# Edits to a minibinder against a cupin domain-containing protein

The surface covered by the binder lay across two helical stretches, a strand region and several loops of the target, a cupin domain-containing protein from Actinomycetota. The binder was a 67-residue minibinder with two helices joined by a loop. All structures and binding effects described here were predicted, and none was measured.

Target sequence: MKAVFRQDASPVVDDEGVELRLAEIGGGMSAAFVRLPAGADLRPALKGLPDDLCQCPHWGYLLAGRLEMHTAHGRQEYRAGQAVYWAPGHAPVALEDTEYVDFSPTEEFRPVLDHLTGSK

Starting binder sequence: NEIERTIRRIKRLARRLKRVMAELDAAIAKHGGPESPEAQEARRKIIKTSMKLQAAQRRLRRLLAAQ

Co-folded model of the target and the binder:
């Protein structure tokens, strides 16, 4: 059994107000604490991944704000108070200052993390 | 003025982003695919440039809201 505070998770992305903090949470899963300032659009940062989208599924909860999740089939808005499932093939665009936590398989997220940080 | 400077910065960053996206496409086509050193460098440039562009756009929005 494991719990982690956001401030204790590793700040793997911290750029112009876009923040991703990551911790392995057990069961082969990682917790991601995400902050996106209003207007932050992650689609350019995902270019080069398969279909230019994140293929790692996420299960999460929005803590604050609103975002659009973009897919090959369109876009859908999500807001604070919602529990979410984001299937493979997604990219977020924040409509407001947005904060969420999500959970994803550690090994499926690894190539996305390596891409975002420039690690091989 | 500050608004005009910010608009000029946004235009410069948008042009740079277009160029580095084309650089990635060229690196994939010419330099051994998406894992080549050239493609990796282009991806780093895309990430940095897009973050700067979006920050400048947020700054412009704040400046306009203050009028």
């Amino acid at each position: 059994m494991k719990a982690v505070f956001r401030q204790d998770a590793s700040p793997v992305v911290d750029d112009e107000g876009v923040e991703l903090r990551l911790a392995e949470i057990g069961g082969g899963m990682s917790a991601a604490f995400v902050r996106l300032p209003a207007g932050a659009d992650l689609r350019p940062a995902l270019k080069g991944l398969p279909d230019d989208l994140c293929q790692c599924p996420h299960w999460g909860y929005l803590l604050a704000g609103r975002l659009e999740m973009h897919t090959a089939h369109g876009r859908q808005e999500y807001r604070a108070g919602q529990a979410v499932y984001w299937a493979p093939g997604h990219a977020p665009v924040a409509l407001e200052d947005t904060e969420y936590v999500d959970f994803s398989p550690t090994e499926e997220f690894r190539p996305v993390l390596d891409h975002l940080t420039g690690s091989k | 003025n500050e608004i005009e400077r910010t608009i000029r910065r946004i235009k410069r960053l948008a042009r740079r982003l277009k160029r580095v996206m084309a650089e990635l496409d060229a690196a994939i086509a010419k330099h051994g695919g998406p894992e080549s050193p050239e493609a990796q460098e282009a991806r780093r440039k895309i990430i940095k440039t897009s973050m700067k562009l979006q920050a400048a756009q947020r700054r412009l929005r704040r400046l306009l809201a203050a009028q």

Each trial was compared with the template, meaning the best design up to that point. Edits always refer to binder residues.

Trial 1. Ile47Arg, in the second helix, was predicted to be damaging. Neither the starting design nor this variant could be placed reliably on the target, so no contacts explained why a charged side chain fared worse than a hydrophobic one. The starting design remained the template.

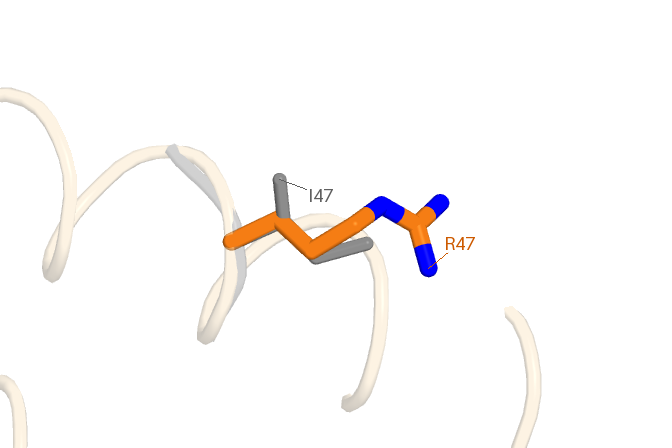
Ile47Arg, with the old binder laid onto the new pose, the old side chain gray and the new one orange; target residues, blue elsewhere, are too distant to draw. The close-ups each come from a single predicted structure, whose polar contacts are dashed; the discussion ignores those that don't recur across predictions.

Trial 2. Met51Arg, one turn further along that helix, was also predicted to be damaging. This second exchange of a nonpolar side chain for a positive one left the binder's placement just as uncertain, with no contacts to interpret, and it was dropped.

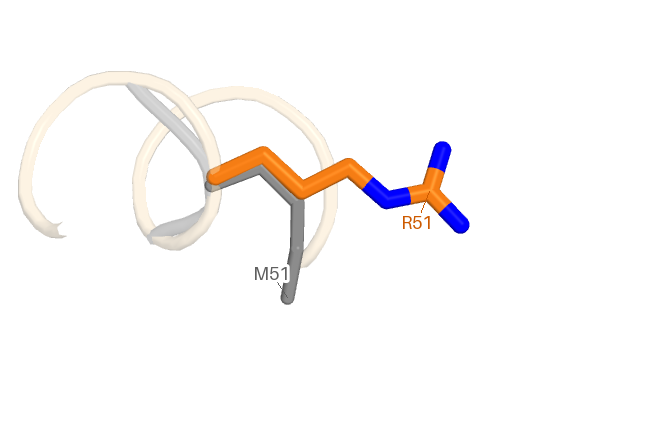
Met51Arg, with the old binder laid onto the new pose and no target residue near enough to draw.

Trial 3. Together, Ile47Leu and Met51Ile were predicted to be strongly advantageous. The binder now took a well-defined position, with Leu47 against target Val13 and Ala45, and Ile51 against target Asp15, Glu16 and Val18. Both edits preserved hydrophobic character while changing shape, which suggested a better fit to the small nonpolar side chains there. Neither was tested alone, and both entered the template.

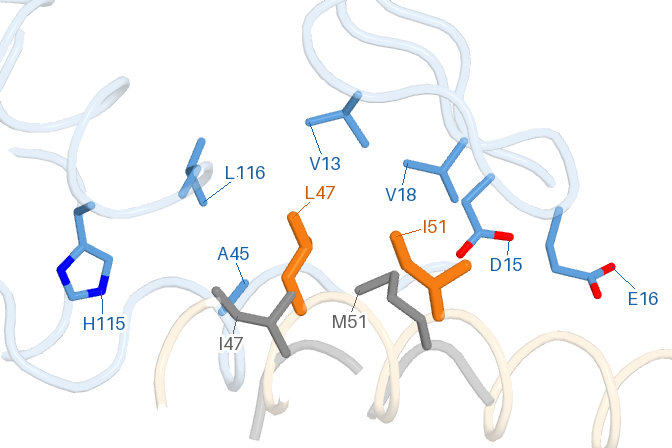
Ile47Leu and Met51Ile, with target Val13, Asp15, Glu16, Val18, Ala45, His115 and Leu116.

Trial 4. Gln40Arg, early in the second helix, was predicted to be advantageous. Glutamine had rested against target Gly118, and arginine kept that contact while also reaching target Lys120, probably thanks to its greater length. Further along, binder Lys52 gained packing against target Glu16. Arg40 was carried forward.

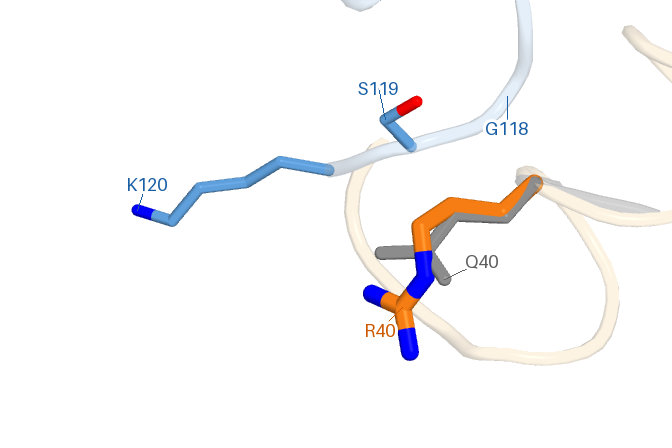
Gln40Arg beside target Gly118, Ser119 and Lys120.

Trial 5. The prediction for Arg44Ser, in the second helix, was damaging. Arginine had lain against target Gly118, whereas serine only grazed target Leu116, Thr117 and Gly118, perhaps being too short to cover that surface. Binder Arg43 and Leu47 gained contacts nearby, but Lys52 lost its packing and salt bridge with target Glu16, and Arg58 its hydrogen bond to the backbone of target Ala38. Arg44 stayed.

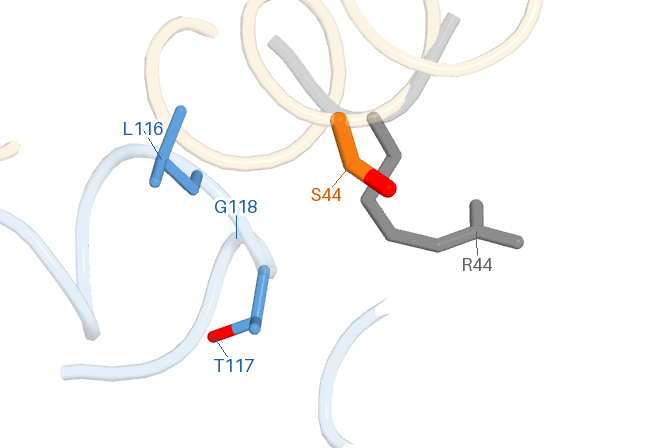
Arg44Ser with target Leu116, Thr117 and Gly118.

Trial 6. Met21Ile and Arg43Ile, one in each helix, were predicted to be damaging as a pair. Met21 had spanned target Pro44 and Lys47, but isoleucine reached only the lysine. Ile43 still lay against target His115 but, having no side-chain donor, could not replace arginine's hydrogen bond to its backbone. The Lys52 and Arg58 contacts lost in trial 5 disappeared again. The cost could not be assigned to either edit, and neither was kept.

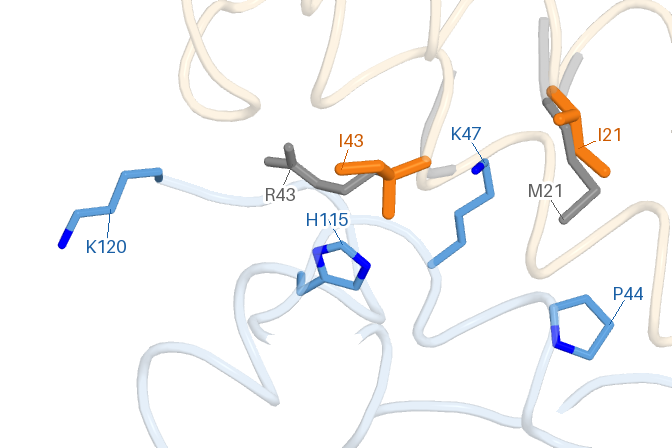
Met21Ile and Arg43Ile with target Pro44, Lys47, His115 and Lys120.

Trial 7. Combining Met21Gln with Arg40Leu was predicted to be strongly damaging. The polar glutamine only brushed target Pro44 and Lys47, where methionine had packed, and Leu40 retained target Gly118 but lost Lys120. Binder Leu24 and Ile46 also came away from target Lys47 and Pro44, respectively. A loosened hydrophobic cluster was a plausible cause, although the shorter reach at position 40 may have contributed. The template was unchanged.

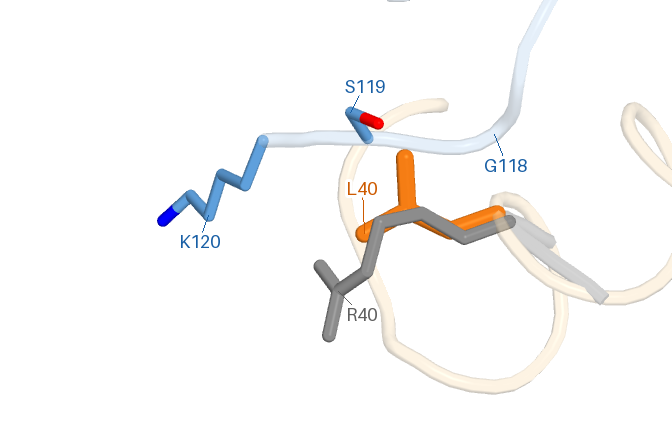
Arg40Leu near target Gly118, Ser119 and Lys120.

Trial 8. Glu35Gln, in the binder's loop, was predicted to be tolerated, leaving the design about level with the template. Glutamate had made only glancing contact with target Lys120, and glutamine made no lasting contact, so the negative charge appeared to matter little. The edit was not adopted.

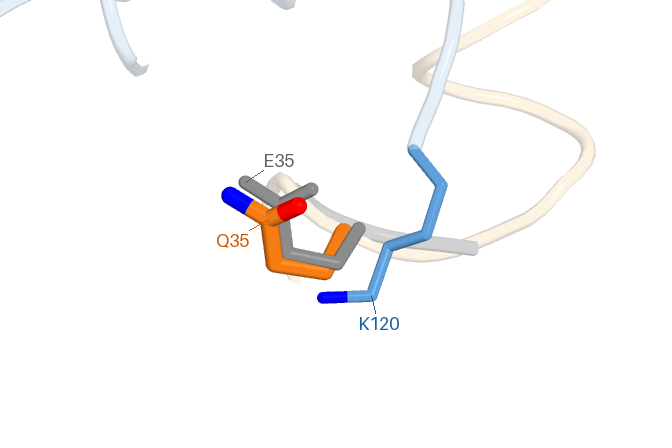
Glu35Gln with target Lys120.

Trial 9. For Met21Ala with Arg58Lys, the predicted effect was strongly damaging. In the template, Met21 covered target Pro44 and Lys47, while Arg58, late in the second helix, lay against target Pro37 and Ala38 and hydrogen-bonded to the backbone of Glu16 and Ala38. The variant had no dependable placement. Alanine offers less packing surface and lysine lacks arginine's broad array of donors, so either could have been responsible. Both were discarded.

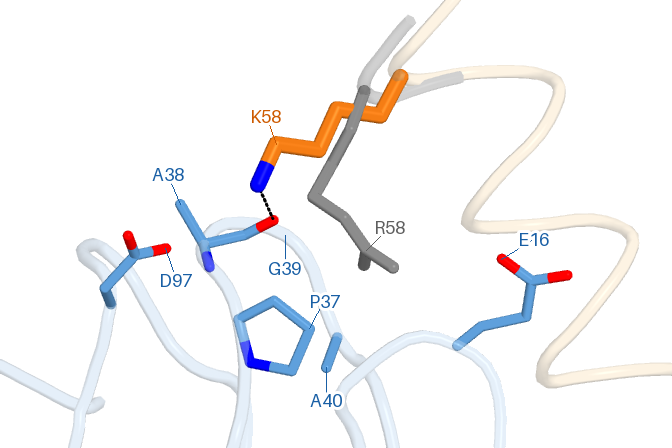
Arg58Lys with target Glu16, Pro37, Ala38, Gly39, Ala40 and Asp97.

Trial 10. Leu17Lys in the first helix and Arg61Gln in the second were jointly predicted to be strongly damaging. Lys17 packed against target Pro44, which leucine had only skimmed, but binder Ile46 and Ser50 lost their hold on that proline. Gln61 gave up arginine's hydrogen bond to the backbone of target Ala38. A charge intruding on nonpolar packing, the missing bond, or both may have explained the result. Neither edit was retained.

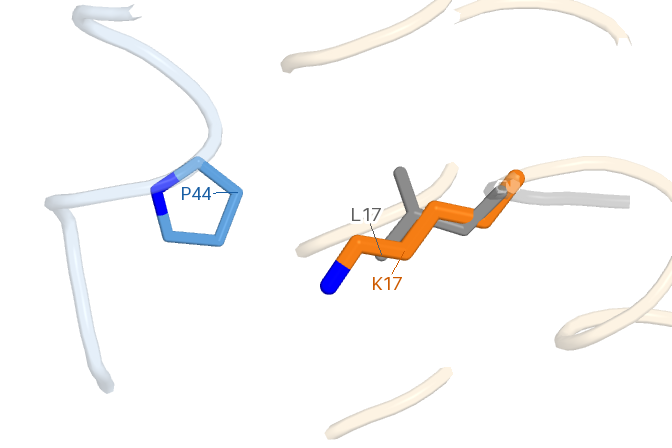
Leu17Lys beside target Pro44.

Trial 11. Asp25Arg, a charge reversal in the first helix, was predicted to be damaging. Aspartate had formed a salt bridge with target Lys47, whereas arginine found no steady partner, consistent with the lysine favoring an acidic neighbor. Binder Lys52 also lost its contacts with target Glu16, and Arg58 its bond to target Ala38. The template kept Asp25.

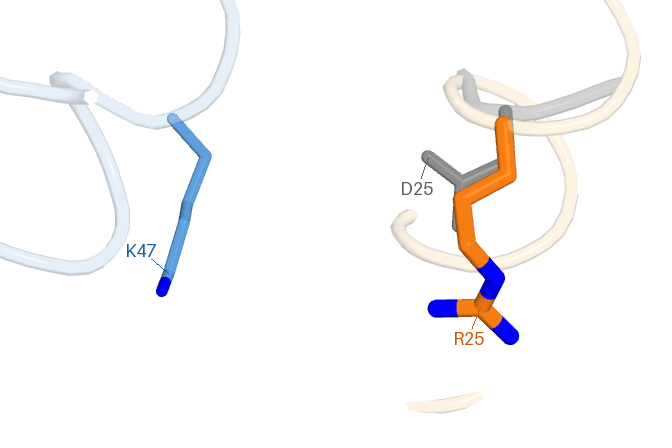
Asp25Arg with target Lys47.

Trial 12. A strongly damaging effect was predicted for Met21Ile with Ala55Asn. Met21 had contacted target Pro44 and Lys47, and Ala55, in the second helix, had sat against target Glu16; the variant could not be positioned with confidence. Ile21 had been compatible with a defined pose in trial 6, hinting that the larger asparagine crowded a close approach, but Ala55Asn was never tested alone. The pair was set aside.

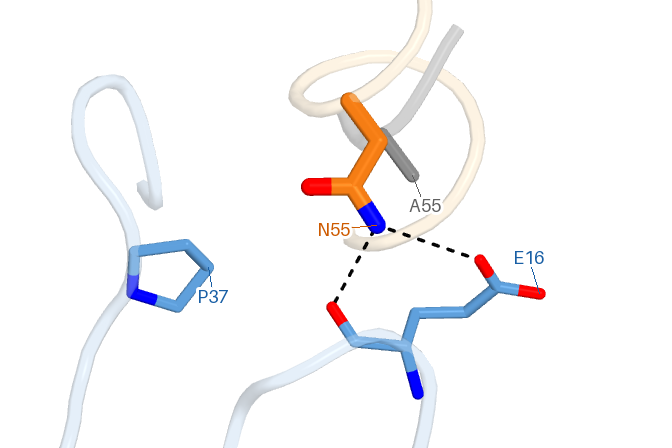
Ala55Asn with target Glu16 and Pro37.

Trial 13. Ile51Ala and Arg58Ala together were predicted to be strongly damaging. The truncations removed both the bulk that had met target Asp15, Glu16 and Val18 and the group that had bonded to the backbone of target Glu16 and Ala38. No reliable pose remained, possibly because two neighboring anchors went at once. The template stood.

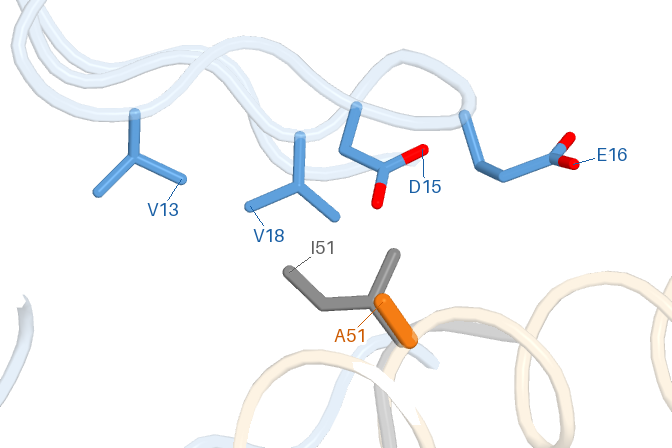
Ile51Ala, with the variant laid onto the earlier design's pose, beside target Val13, Asp15, Glu16 and Val18.

Trial 14. On its own, Arg58Ala was still predicted to be strongly damaging. Alanine made no steady contact, forfeiting both backbone hydrogen bonds and the packing against target Pro37 and Ala38, and binder Lys52 lost its salt bridge to target Glu16. This isolated Arg58 as important, probably because its long side chain tied two target loops together. It was retained.

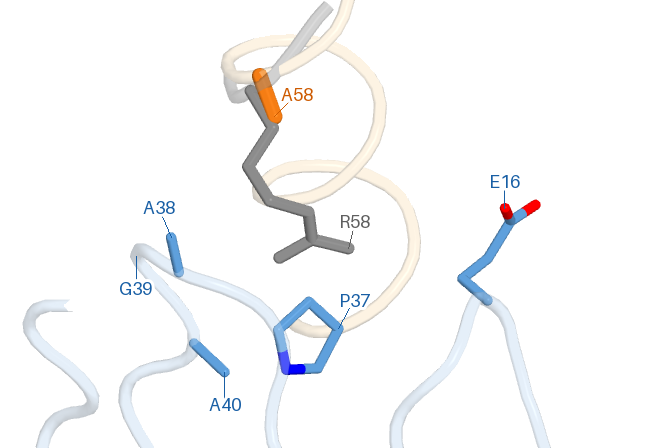
Arg58Ala with target Glu16, Pro37, Ala38, Gly39 and Ala40.

Trial 15. Gly33Thr, in the binder's loop, was predicted to be strongly advantageous. Neither residue touched the target steadily, so direct contacts did not explain the gain. Binder Arg43, however, added a hydrogen bond to the backbone of target Asp114 and packing against Gly118. Threonine is less flexible than glycine and may have settled the loop and adjoining helix. Thr33 joined the template.

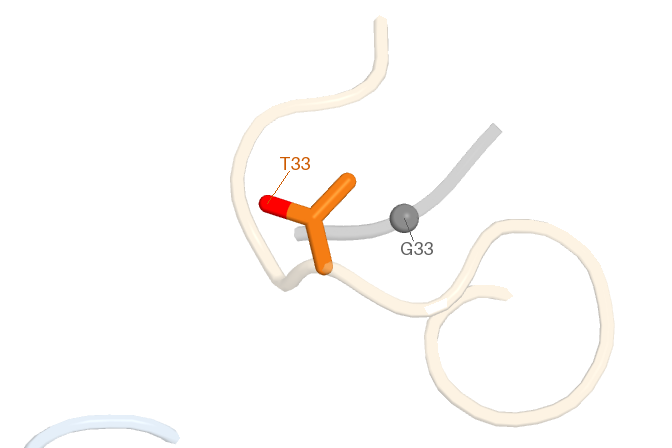
Gly33Thr, with no target residue close enough to draw.

Trial 16. Arg44His was predicted to be strongly damaging. Arginine had by now been hydrogen-bonded to the backbone of target Gly118; histidine bonded to that of Leu116 instead and lay against Thr117 and Gly118. Binder Pro34 and Leu47 gained packing, but Arg43 lost its backbone bonds to target Asp114 and His115 and its contact with Gly118. As with serine, a shorter side chain seemed to rearrange the interface unfavorably, and the edit was rejected.

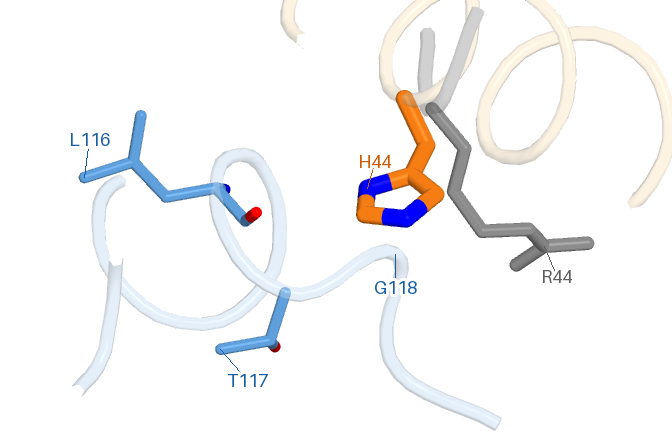
Arg44His with target Leu116, Thr117 and Gly118.

Trial 17. The prediction for Ile46Tyr, in the second helix, was strongly damaging. Isoleucine had packed against target Pro44, and with tyrosine the binder's position became uncertain. The large aromatic ring may not have fitted among the binder side chains around that proline. Ile46 stayed.

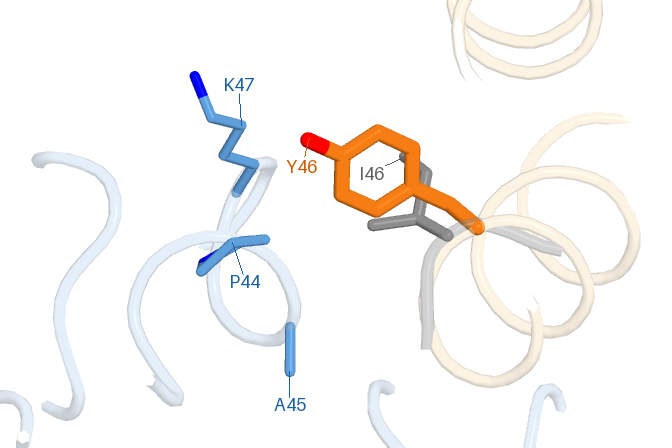
Ile46Tyr with target Pro44, Ala45 and Lys47.

Trial 18. Arg44Asn with Leu47Met was predicted to be strongly damaging. Asn44 still touched target Gly118 but lost the backbone hydrogen bond, while Met47 kept target Ala45 and added Leu116. Binder Arg40 came away from target Gly118, and Arg43 lost both backbone bonds. The result resembled that of Arg44His, though methionine's share could not be separated. Neither edit was kept.

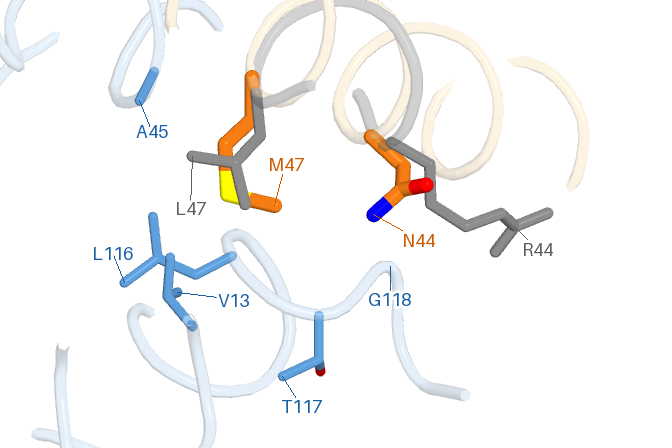
Arg44Asn and Leu47Met with target Val13, Ala45, Leu116, Thr117 and Gly118.

The best design overall was the template from trial 15, carrying Gly33Thr, Gln40Arg, Ile47Leu and Met51Ile. It was predicted to be far better than the start, and its interface was modelled with confidence.

Final binder sequence: NEIERTIRRIKRLARRLKRVMAELDAAIAKHGTPESPEAREARRKILKTSIKLQAAQRRLRRLLAAQ

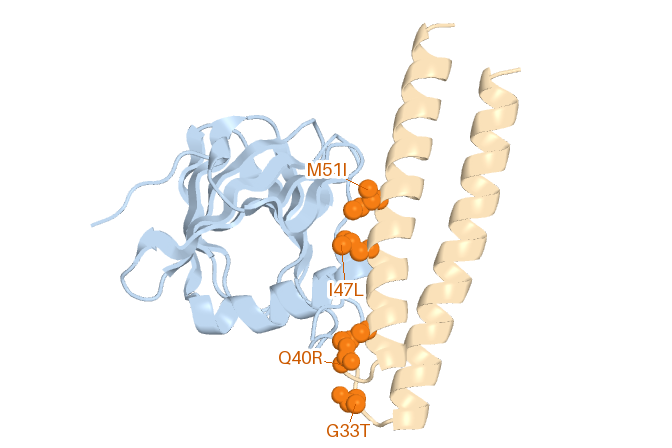
The whole final complex, with the target pale blue, the binder pale orange and the side chains that differ from the start as orange spheres.

Against this target, the predictions favored a closely fitted hydrophobic center. Binder Leu47 met target Ala45, Ile51 met the stretch from target Asp15 to Val18, and binder Leu17, Met21, Leu24 and Ile46 gathered around target Pro44 and Lys47. Complementary charges flanked this center, with binder Asp25 facing target Lys47 and binder Lys52 facing target Asp15 and Glu16.

At both ends, the predictions favored arginines able to reach exposed target backbone. Binder Arg40, Arg43 and Arg44 covered the target from Asp114 to Lys120, while Arg58 and Arg61 held the loop around target Ala38. Single edits supported Arg40, Arg44 and Arg58 most directly, along with Asp25 and threonine over glycine at loop position 33.

The predictions disfavored shortening those arginines, reversing the charge at position 25, or placing tyrosine at 46 or arginine at 47 or 51. On the less certain evidence of paired edits, they also argued against replacing Met21, adding a charge at 17, trimming Ile51 or enlarging Ala55.